Interviewer: The target is protein translation factor SUI1 homolog: MVGVCNQCGLPQDLCVCETIAREQQKITIKIEKKKFGKKYTIISGMTREANIEEIFKKMKSKLACGGTAKNGQIELQGDHKVRSKQVLIELGFPQETIDLM

The starting nanobody, numbered sequentially, is: QVQLQESGGGLVQAGGSLRLSCTTSGFPSSTNNLSWFRQAPGEEREFVGEIARASDFLRYADSVKGRFTISRDNAKNTFYLQMNSLKTEDTAVYYCARGRPGYYGVSSPKYYGPWGQGTQVTVSS

Folding the sequences together gives this model.
Amino acid sequence: MVGVCNQCGLPQDLCVCETIAREQQKITIKIEKKKFGKKYTIISGMTREANIEEIFKKMKSKLACGGTAKNGQIELQGDHKVRSKQVLIELGFPQETIDLM
Amino acid sequence: QVQLQESGGGLVQAGGSLRLSCTTSGFPSSTNNLSWFRQAPGEEREFVGEIARASDFLRYADSVKGRFTISRDNAKNTFYLQMNSLKTEDTAVYYCARGRPGYYGVSSPKYYGPWGQGTQVTVSS
């Protein structure tokens, strides 16, 4: 019985999405509130092999927001929690590796 | 069975143009990052460019930026490398590959696969 993974499009017996999740690439996206109620979207948990600067560049462009990328994290100005997950999926990150906190 | 097959290679004079095709089967091209690499004799495979799952996310090696363009036709499960202003240093076997899910912006060949069989591009002076 061979289904097709709805994330990567491969037959289930060739799909590695679950294996990637077990390899501990667990990306978290959470909102941090700063003084005066300003919100920042924090994306963490990307491996060293992921090019965080390239991901950050694509995020800023797609979401039309400011931010920083340092210390292995991406910080985006504003509340972009849901949209950030969608952009990561569009860049090729399996949905199973992304937790909204 | 997941397969990628390149076509369109050949001999072209410097300054010319060539379009490579990569046909995918066993997975939808629309749900995967797809890339082109090339390998000259005695060299390691070199990243050329990549089109992400969303087709508006494109990236290219500096050596080909402005000359090469990647596009995708999901109805045909095919993506393309349009090579313009070719130089003799572009001579190589060109490979297409699927990007490993969960990695973006990487250039090392080990984060890609499966691979096609390759198509030879030879640019003469």
């Amino acid at each position: 019985m061979v289904g097709v993974c709805n994330q990567c499009g491969l037959p289930q017996d060739l799909c590695v999405c679950e294996t990637i999740a077990r390899e501990q690439q667990k990306i978290t996206i959470k909102i941090e509130k700063k003084k005066f109620g300003k919100k920042y979207t924090i994306i963490s948990g990307m491996t060293r092999e992921a090019n965080i600067e390239e991901i950050f560049k694509k995020m800023k462009s797609k979401l039309a927001c400011g931010g920083t990328a340092k210390n292995g994290q991406i910080e985006l100005q504003g509340d972009h929690k849901v949209r950030s997950k969608q952009v990561l999926i569009e860049l090729g990150f399996p949905q199973e590796t992304i937790d909204l906190m | 069975q997941v397969q990628l097959q390149e076509s369109g290679g050949g001999l072209v004079q410097a300054g010319g143009s060539l379009r490579l095709s990569c046909t995918t089967s066993g997975f939808p091209s629309s749900t995967n990052n797809l890339s082109w690499f090339r390998q000259a004799p005695g060299e390691e495979r070199e990243f050329v460019g990549e089109i992400a799952r969303a087709s508006d996310f494109l990236r290219y090696a500096d050596s080909v930026k402005g000359r090469f363009t990647i596009s995708r036709d999901n109805a045909k499960n095919t993506f393309y490398l349009q090579m313009n202003s070719l130089k003799t240093e572009d001579t190589a076997v060109y490979y297409c590959a699927r990007g490993r899910p969960g990695y973006y912006g990487v250039s090392s060949p080990k984060y890609y696969g499966p691979w096609g069989q390759g198509t030879q591009v030879t640019v003469s002076s």

Designer: All structures and binding effects here are computed predictions rather than measurements.

Interviewer: Does Ala52→Gly/Gly105→Phe in the binder weaken or strengthen binding? Ala52 grazes target Glu90 and Leu91, and Gly105's backbone hydrogen-bonds to target Asn51.

Designer: It greatly weakens predicted binding. No reliable pose emerges, and the two effects cannot be separated.

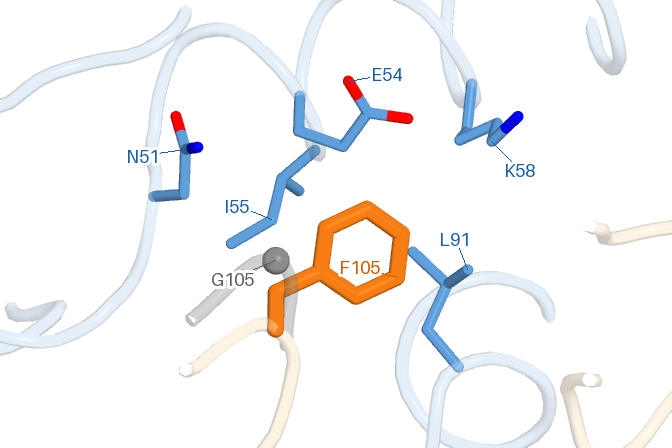
Gly105→Phe overlaid on the earlier pose, old residue gray and new orange, with target Asn51, Ile55 and Leu91 blue. Each close-up shows one of several predicted models, with close polar atoms joined by dashes; the text follows the consensus of the predictions, so the two can differ.

Interviewer: Ala54 rests against target Glu90, sharing a backbone hydrogen bond. Ala54→Ser: keep or toss?

Designer: Keep; predicted binding improves, making this the best design so far. Serine retains both contacts, and binder Ala52 settles against target Leu91. Other contacts disappear, so the cause is unclear.

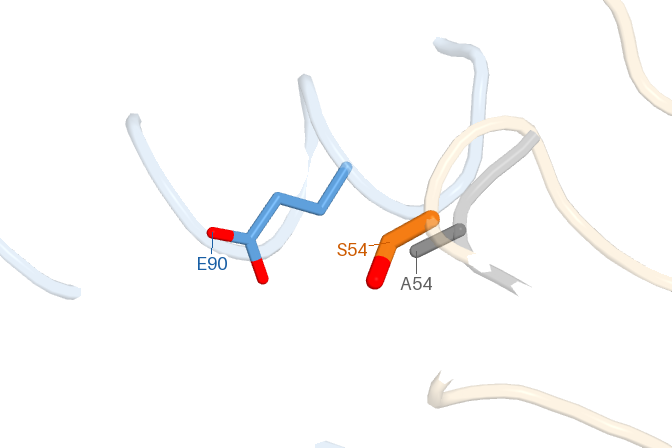
Ala54→Ser with target Glu90.

Interviewer: Arg98 touches target Leu10, and Arg100 brushes target Ile20. Rate Arg98→Ile/Arg100→Tyr: helps, hurts, or neutral?

Designer: It hurts badly in the prediction, leaving no dependable pose to explain why.

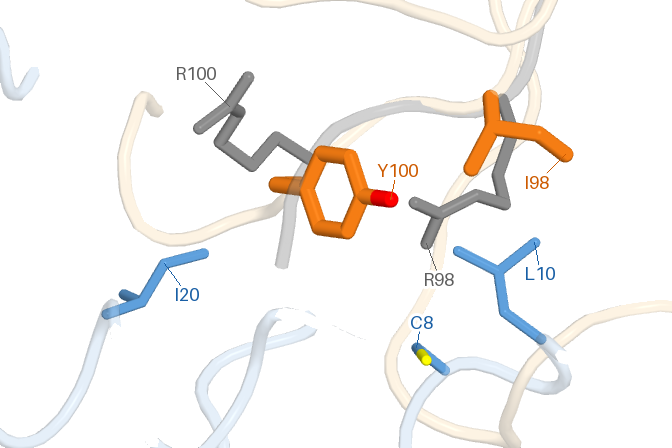
Arg98→Ile/Arg100→Tyr overlaid on the earlier pose, with target Cys8, Leu10 and Ile20.

Interviewer: Ser54 bonds to target Glu90, Gly105 to target Asn51. Which binds more tightly, Ser54→Gly/Gly105→Phe or the best design so far?

Designer: The best so far, by a wide predicted margin. Gly54 keeps the backbone bond, but the pose shifts: Phe105 reaches target Glu54 and Lys58 while binder Tyr104 loses them. The rings may compete for one surface.

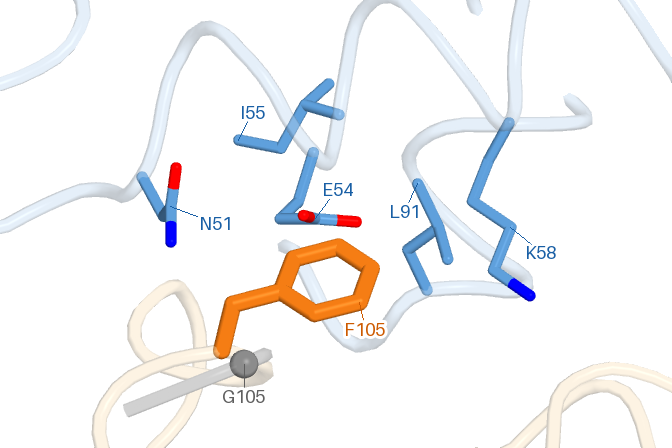
Gly105→Phe, old binder overlaid on the new pose, with target Glu54, Ile55 and Lys58.

Interviewer: Pro28 contacts target Gly9, and Tyr104 lies against target Glu54, Lys58 and Leu91. Does Pro28→Thr/Tyr104→Phe weaken or strengthen binding?

Designer: It strengthens modelled binding, and both mutations carry forward. Thr28 makes no lasting contact, while Phe104 keeps those partners. In a shifted pose, binder Tyr103 gains target Gln25 and Ala50, plus a hydrogen bond to Thr47. That may explain the gain, though neither mutation earns credit alone.

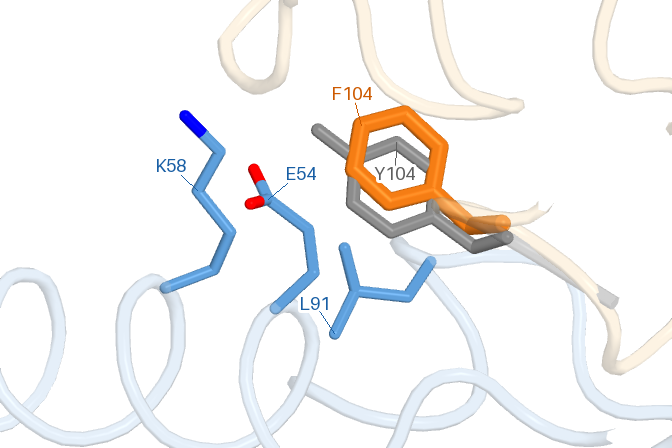
Tyr104→Phe, old binder overlaid on the new pose, with target Glu54, Lys58 and Leu91.

Interviewer: Ser54 holds target Glu90, and Arg100 leans on target Ile20. Ser54→Arg/Arg100→Met: keep or toss?

Designer: Toss; predicted binding worsens sharply. Met100 touches target Val16 and Ile20. Arg54 forms a salt bridge with target Glu90 but approaches positively charged Lys62. Repulsion may contribute, as may a pose shift that costs binder Tyr103 its hydrogen bond.

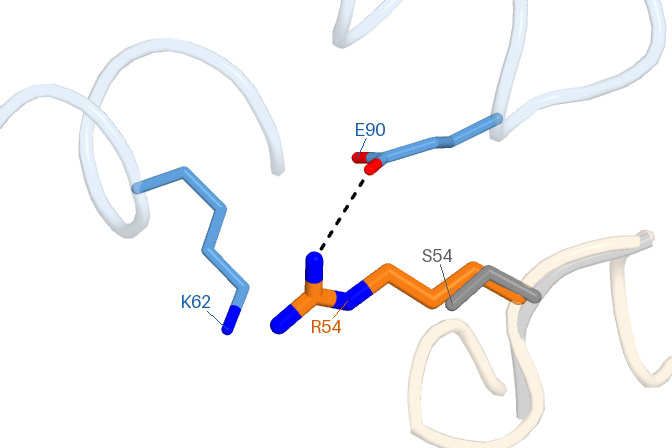
Ser54→Arg, old binder overlaid on the new pose, with target Lys62 and Glu90.

Interviewer: How do you rate Gly105→Phe alone, where the backbone bonds to target Asn51?

Designer: It hurts predicted binding severely, with no credible pose. This mutation suffices for the damage, probably because the loop needs glycine's small size or backbone freedom.

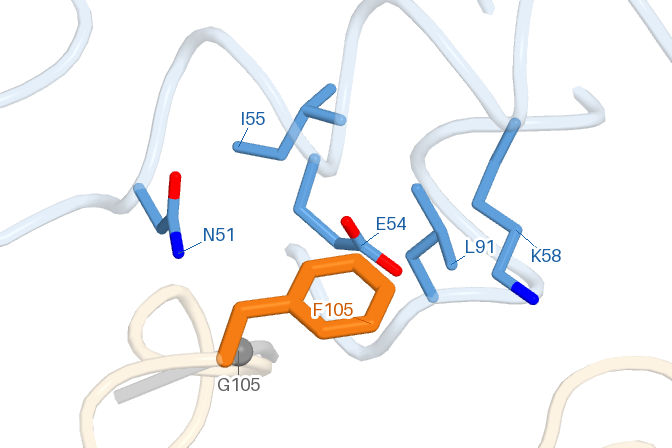
Gly105→Phe with target Asn51, Ile55 and Leu91.

Interviewer: Gly102's backbone bonds to target Gln25 and Gly92; Tyr103 contacts target Gln25, Thr47, Glu49 and Ala50. Which binds more tightly, Gly102→Phe/Tyr103→Met or the best design so far?

Designer: The best so far, as modelled. Phe102 finds target Ile20, Phe93, Pro94 and Thr97, while Met103 retains only Glu49. The added nonpolar contact apparently cannot replace the lost hydrogen bonds.

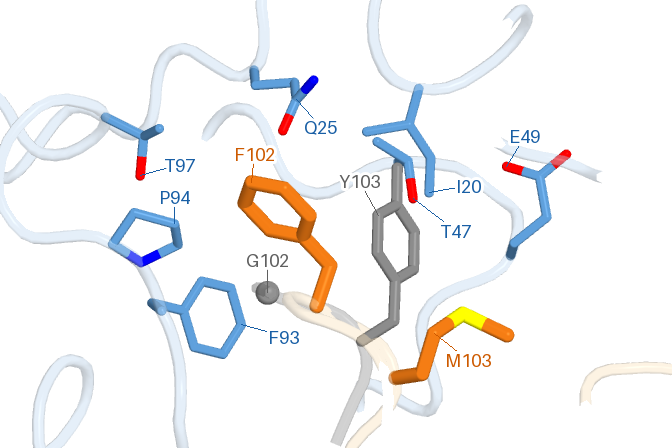
Gly102→Phe/Tyr103→Met with target Gln25, Thr47, Glu49 and Phe93.

Interviewer: Does Gly102→Tyr/Phe104→Val weaken or strengthen binding? It replaces that same glycine and the ring against target Glu54, Lys58 and Leu91.

Designer: It weakens computed binding greatly, and the pose is uncertain. Crowding at binder position 102 and lost packing at 104 are both plausible.

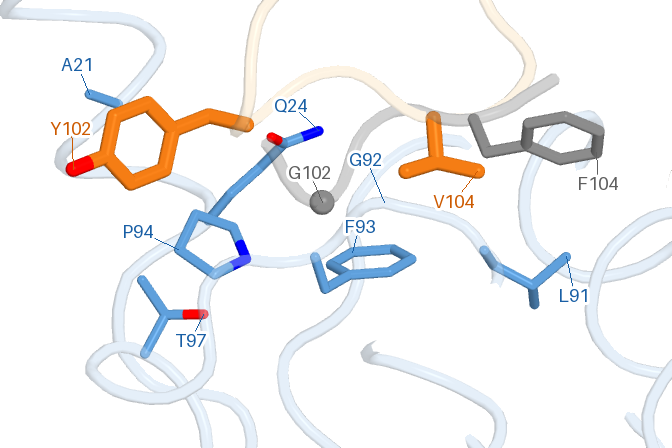
Gly102→Tyr/Phe104→Val with target Leu91, Gly92 and Phe93.

Interviewer: Arg53 touches target Ile89 and bonds to Glu90's backbone; Tyr103 bonds to target Thr47. Arg53→Asn/Tyr103→Thr: keep or toss?

Designer: Toss; expected binding is far worse. Neither replacement maintains contact, suggesting the shorter side chains cannot reach.

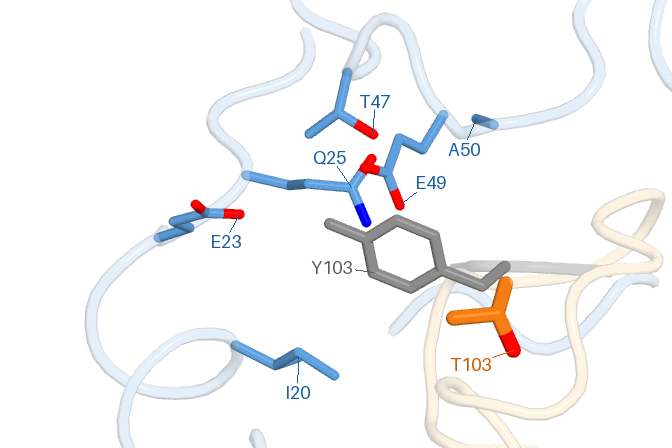
Tyr103→Thr with target Gln25, Thr47 and Glu49.

Interviewer: Phe104 meets target Glu54, Lys58 and Leu91; Val106 meets target Ala50 and Asn51. Rate Phe104→Tyr/Val106→Ala.

Designer: It hurts predicted binding. Tyr104 keeps those partners and adds a backbone bond to target Asn51, but Ala106 only skims the surface and binder Tyr103 loses its hydrogen bond and some packing. The loop may be less well supported.

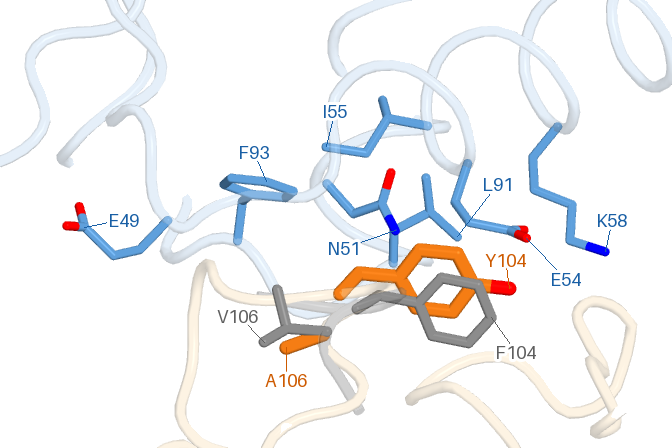
Phe104→Tyr/Val106→Ala with target Asn51, Lys58 and Leu91.

Interviewer: Asn33 hydrogen-bonds to target Leu91's backbone, and Pro114 touches target Gln7. Which binds more tightly, Asn33→Gln/Pro114→Glu or the best design so far?

Designer: The best so far is predicted to bind much more tightly. The pose shifts, Gln33 loses the bond, and Glu114 has no stable partner. Glutamine may be too long for that bond's geometry.

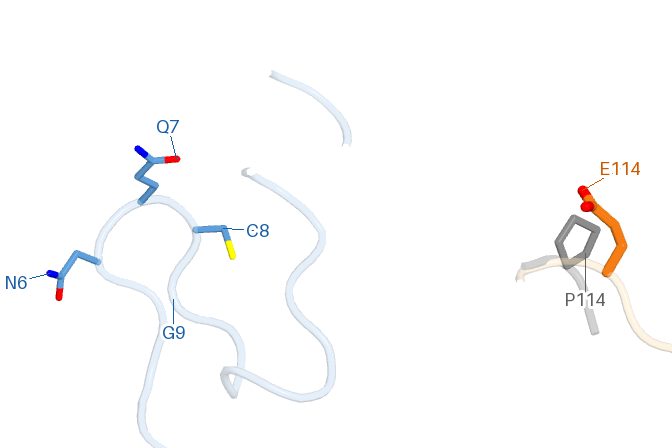
Pro114→Glu with target Gln7 and Cys8.

Interviewer: Ser54 sits on target Glu90, Val106 on target Ala50 and Asn51. Does Ser54→Arg/Val106→Ile weaken or strengthen binding?

Designer: It sharply weakens modelled binding. Ile106 contacts target Glu49 and Ala50, and Arg54 again pairs with target Glu90 near Lys62. Binder Tyr103 loses its hydrogen bond too, so repulsion and loop disturbance may both matter.

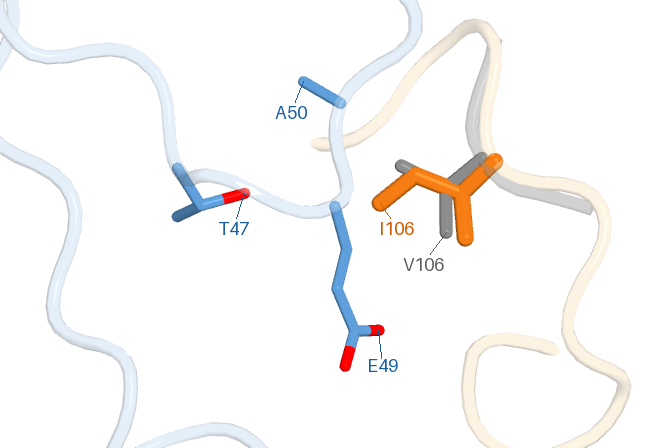
Val106→Ile, old binder overlaid on the new pose, with target Thr47, Glu49 and Ala50.

Interviewer: Gly102 bonds to target Gln25 and Gly92, while Tyr112 grazes target Cys8. Gly102→Arg/Tyr112→Met: keep or toss?

Designer: Toss; predicted binding falls steeply, with no trustworthy pose. Each bulky replacement of Gly102 fares worse, suggesting glycine suits this spot, although none comes alone.

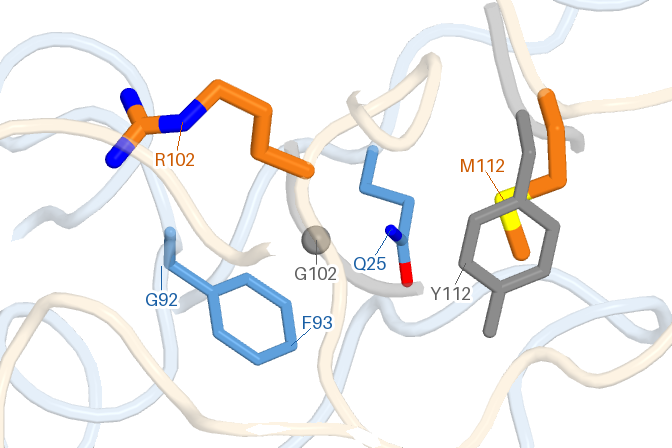
Gly102→Arg/Tyr112→Met overlaid on the earlier pose, with target Gln25, Gly92 and Phe93.

Interviewer: Ala52 and Phe104 both touch target Leu91, the ring also meeting Glu54 and Lys58. Rate Ala52→Gly/Phe104→Tyr.

Designer: It hurts greatly in the prediction. Tyr104 keeps the ring's contacts, but Gly52 scarcely reaches the target, and binder Lys65 nears target Lys57. Losing alanine's methyl group and bringing like charges together could each contribute.

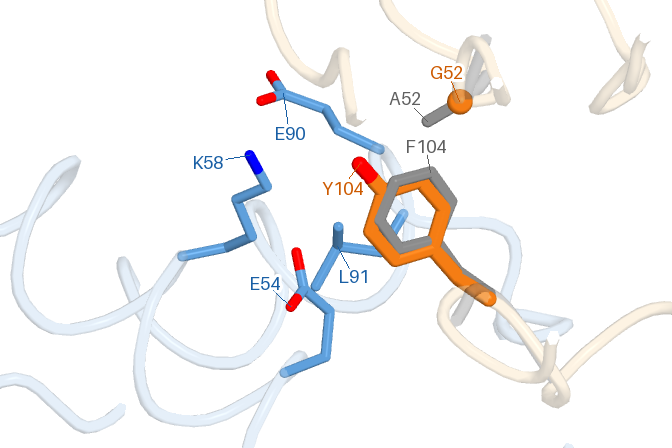
Ala52→Gly/Phe104→Tyr with target Glu54, Lys58, Glu90 and Leu91.

Interviewer: Arg100 touches target Ile20; Tyr111 touches target Ile20 and Glu49. Which binds more tightly, Arg100→Leu/Tyr111→Trp or the best design so far?

Designer: Neither; they look equivalent in the prediction, so the mutations are not adopted. Leu100 retains target Ile20, and Trp111 retains Glu49. Binder position 100 may need nonpolar contact more than charge.

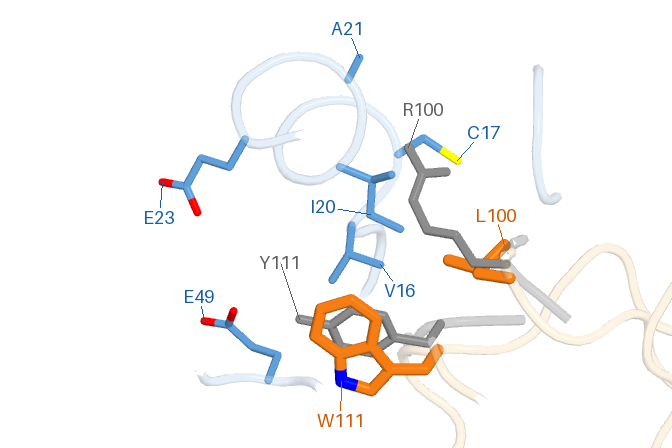
Arg100→Leu/Tyr111→Trp with target Ile20 and Glu49.

Interviewer: Ala52 rests on target Leu91, Pro114 on target Gln7. Does Ala52→Trp/Pro114→Trp weaken or strengthen binding?

Designer: It weakens predicted binding drastically. No convincing pose remains, perhaps because tryptophan overfills one or both sites.

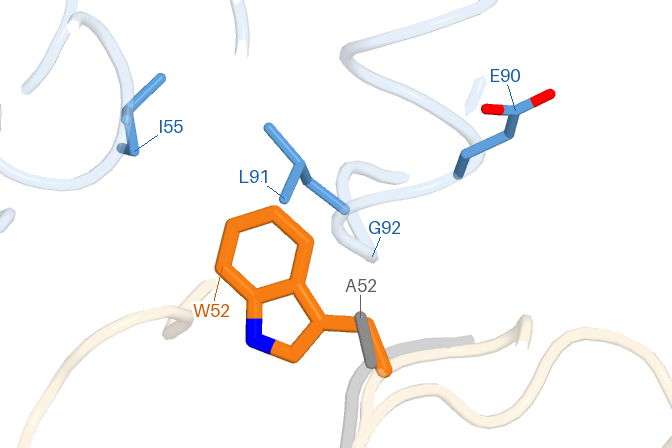
Ala52→Trp overlaid on the earlier pose, with target Ile55, Glu90 and Leu91.

Interviewer: Arg53 contacts target Ile89 and Glu90; Val106 contacts target Ala50 and Asn51. Arg53→Lys/Val106→Lys: keep or toss?

Designer: Toss; computed binding is much worse. Without a reliable pose, contacts cannot tell us why.

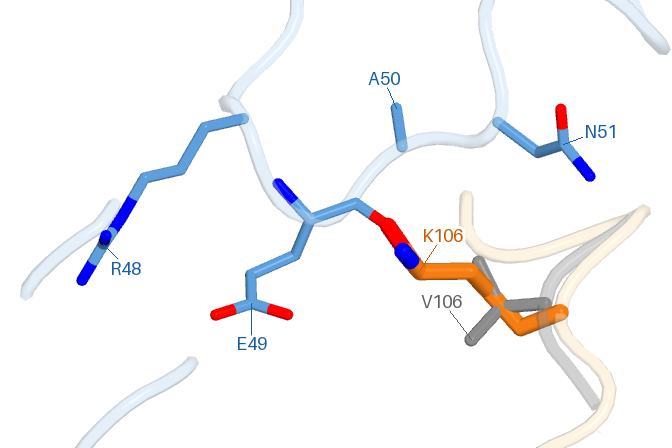
Val106→Lys with target Glu49, Ala50 and Asn51.

Interviewer: Which design comes out best overall?

Designer: Pro28→Thr/Ala54→Ser/Tyr104→Phe, which has a confidently modelled interface and better predicted binding than the start: QVQLQESGGGLVQAGGSLRLSCTTSGFTSSTNNLSWFRQAPGEEREFVGEIARSSDFLRYADSVKGRFTISRDNAKNTFYLQMNSLKTEDTAVYYCARGRPGYFGVSSPKYYGPWGQGTQVTVSS

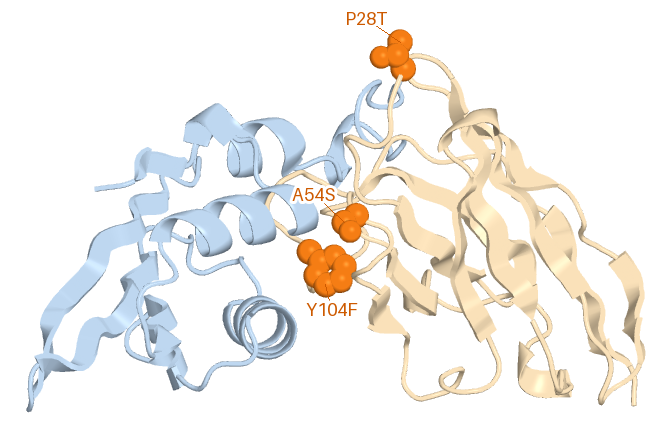
The final complex, target pale blue and binder pale orange, with the Pro28→Thr/Ala54→Ser/Tyr104→Phe side chains as orange spheres.

Interviewer: What does this target want from a binder?

Designer: The predictions favor a close fit around target Glu90 and Leu91. The binder supplies it with small Ala52 and Ser54, aromatic Phe57, and hydrogen bonds from Asn33 and Arg53's backbone. Nearby, binder Asp56 pairs with target Lys62.

In the binder's third loop, they favor glycines at 102 and 105, making backbone hydrogen bonds on either side of two aromatic rings. Tyr103 bonds to target Thr47, and Phe104 lies against target Glu54, Lys58 and Leu91. Binder Val106 covers target Ala50 and Asn51, while binder positions 100 and 111 tolerate leucine and tryptophan together.

The clearest thing to avoid is phenylalanine at binder position 105. Paired mutations also argue, less directly, against bulk at 102, arginine at 54, resizing Ala52, and removing the ring at 103 or 104.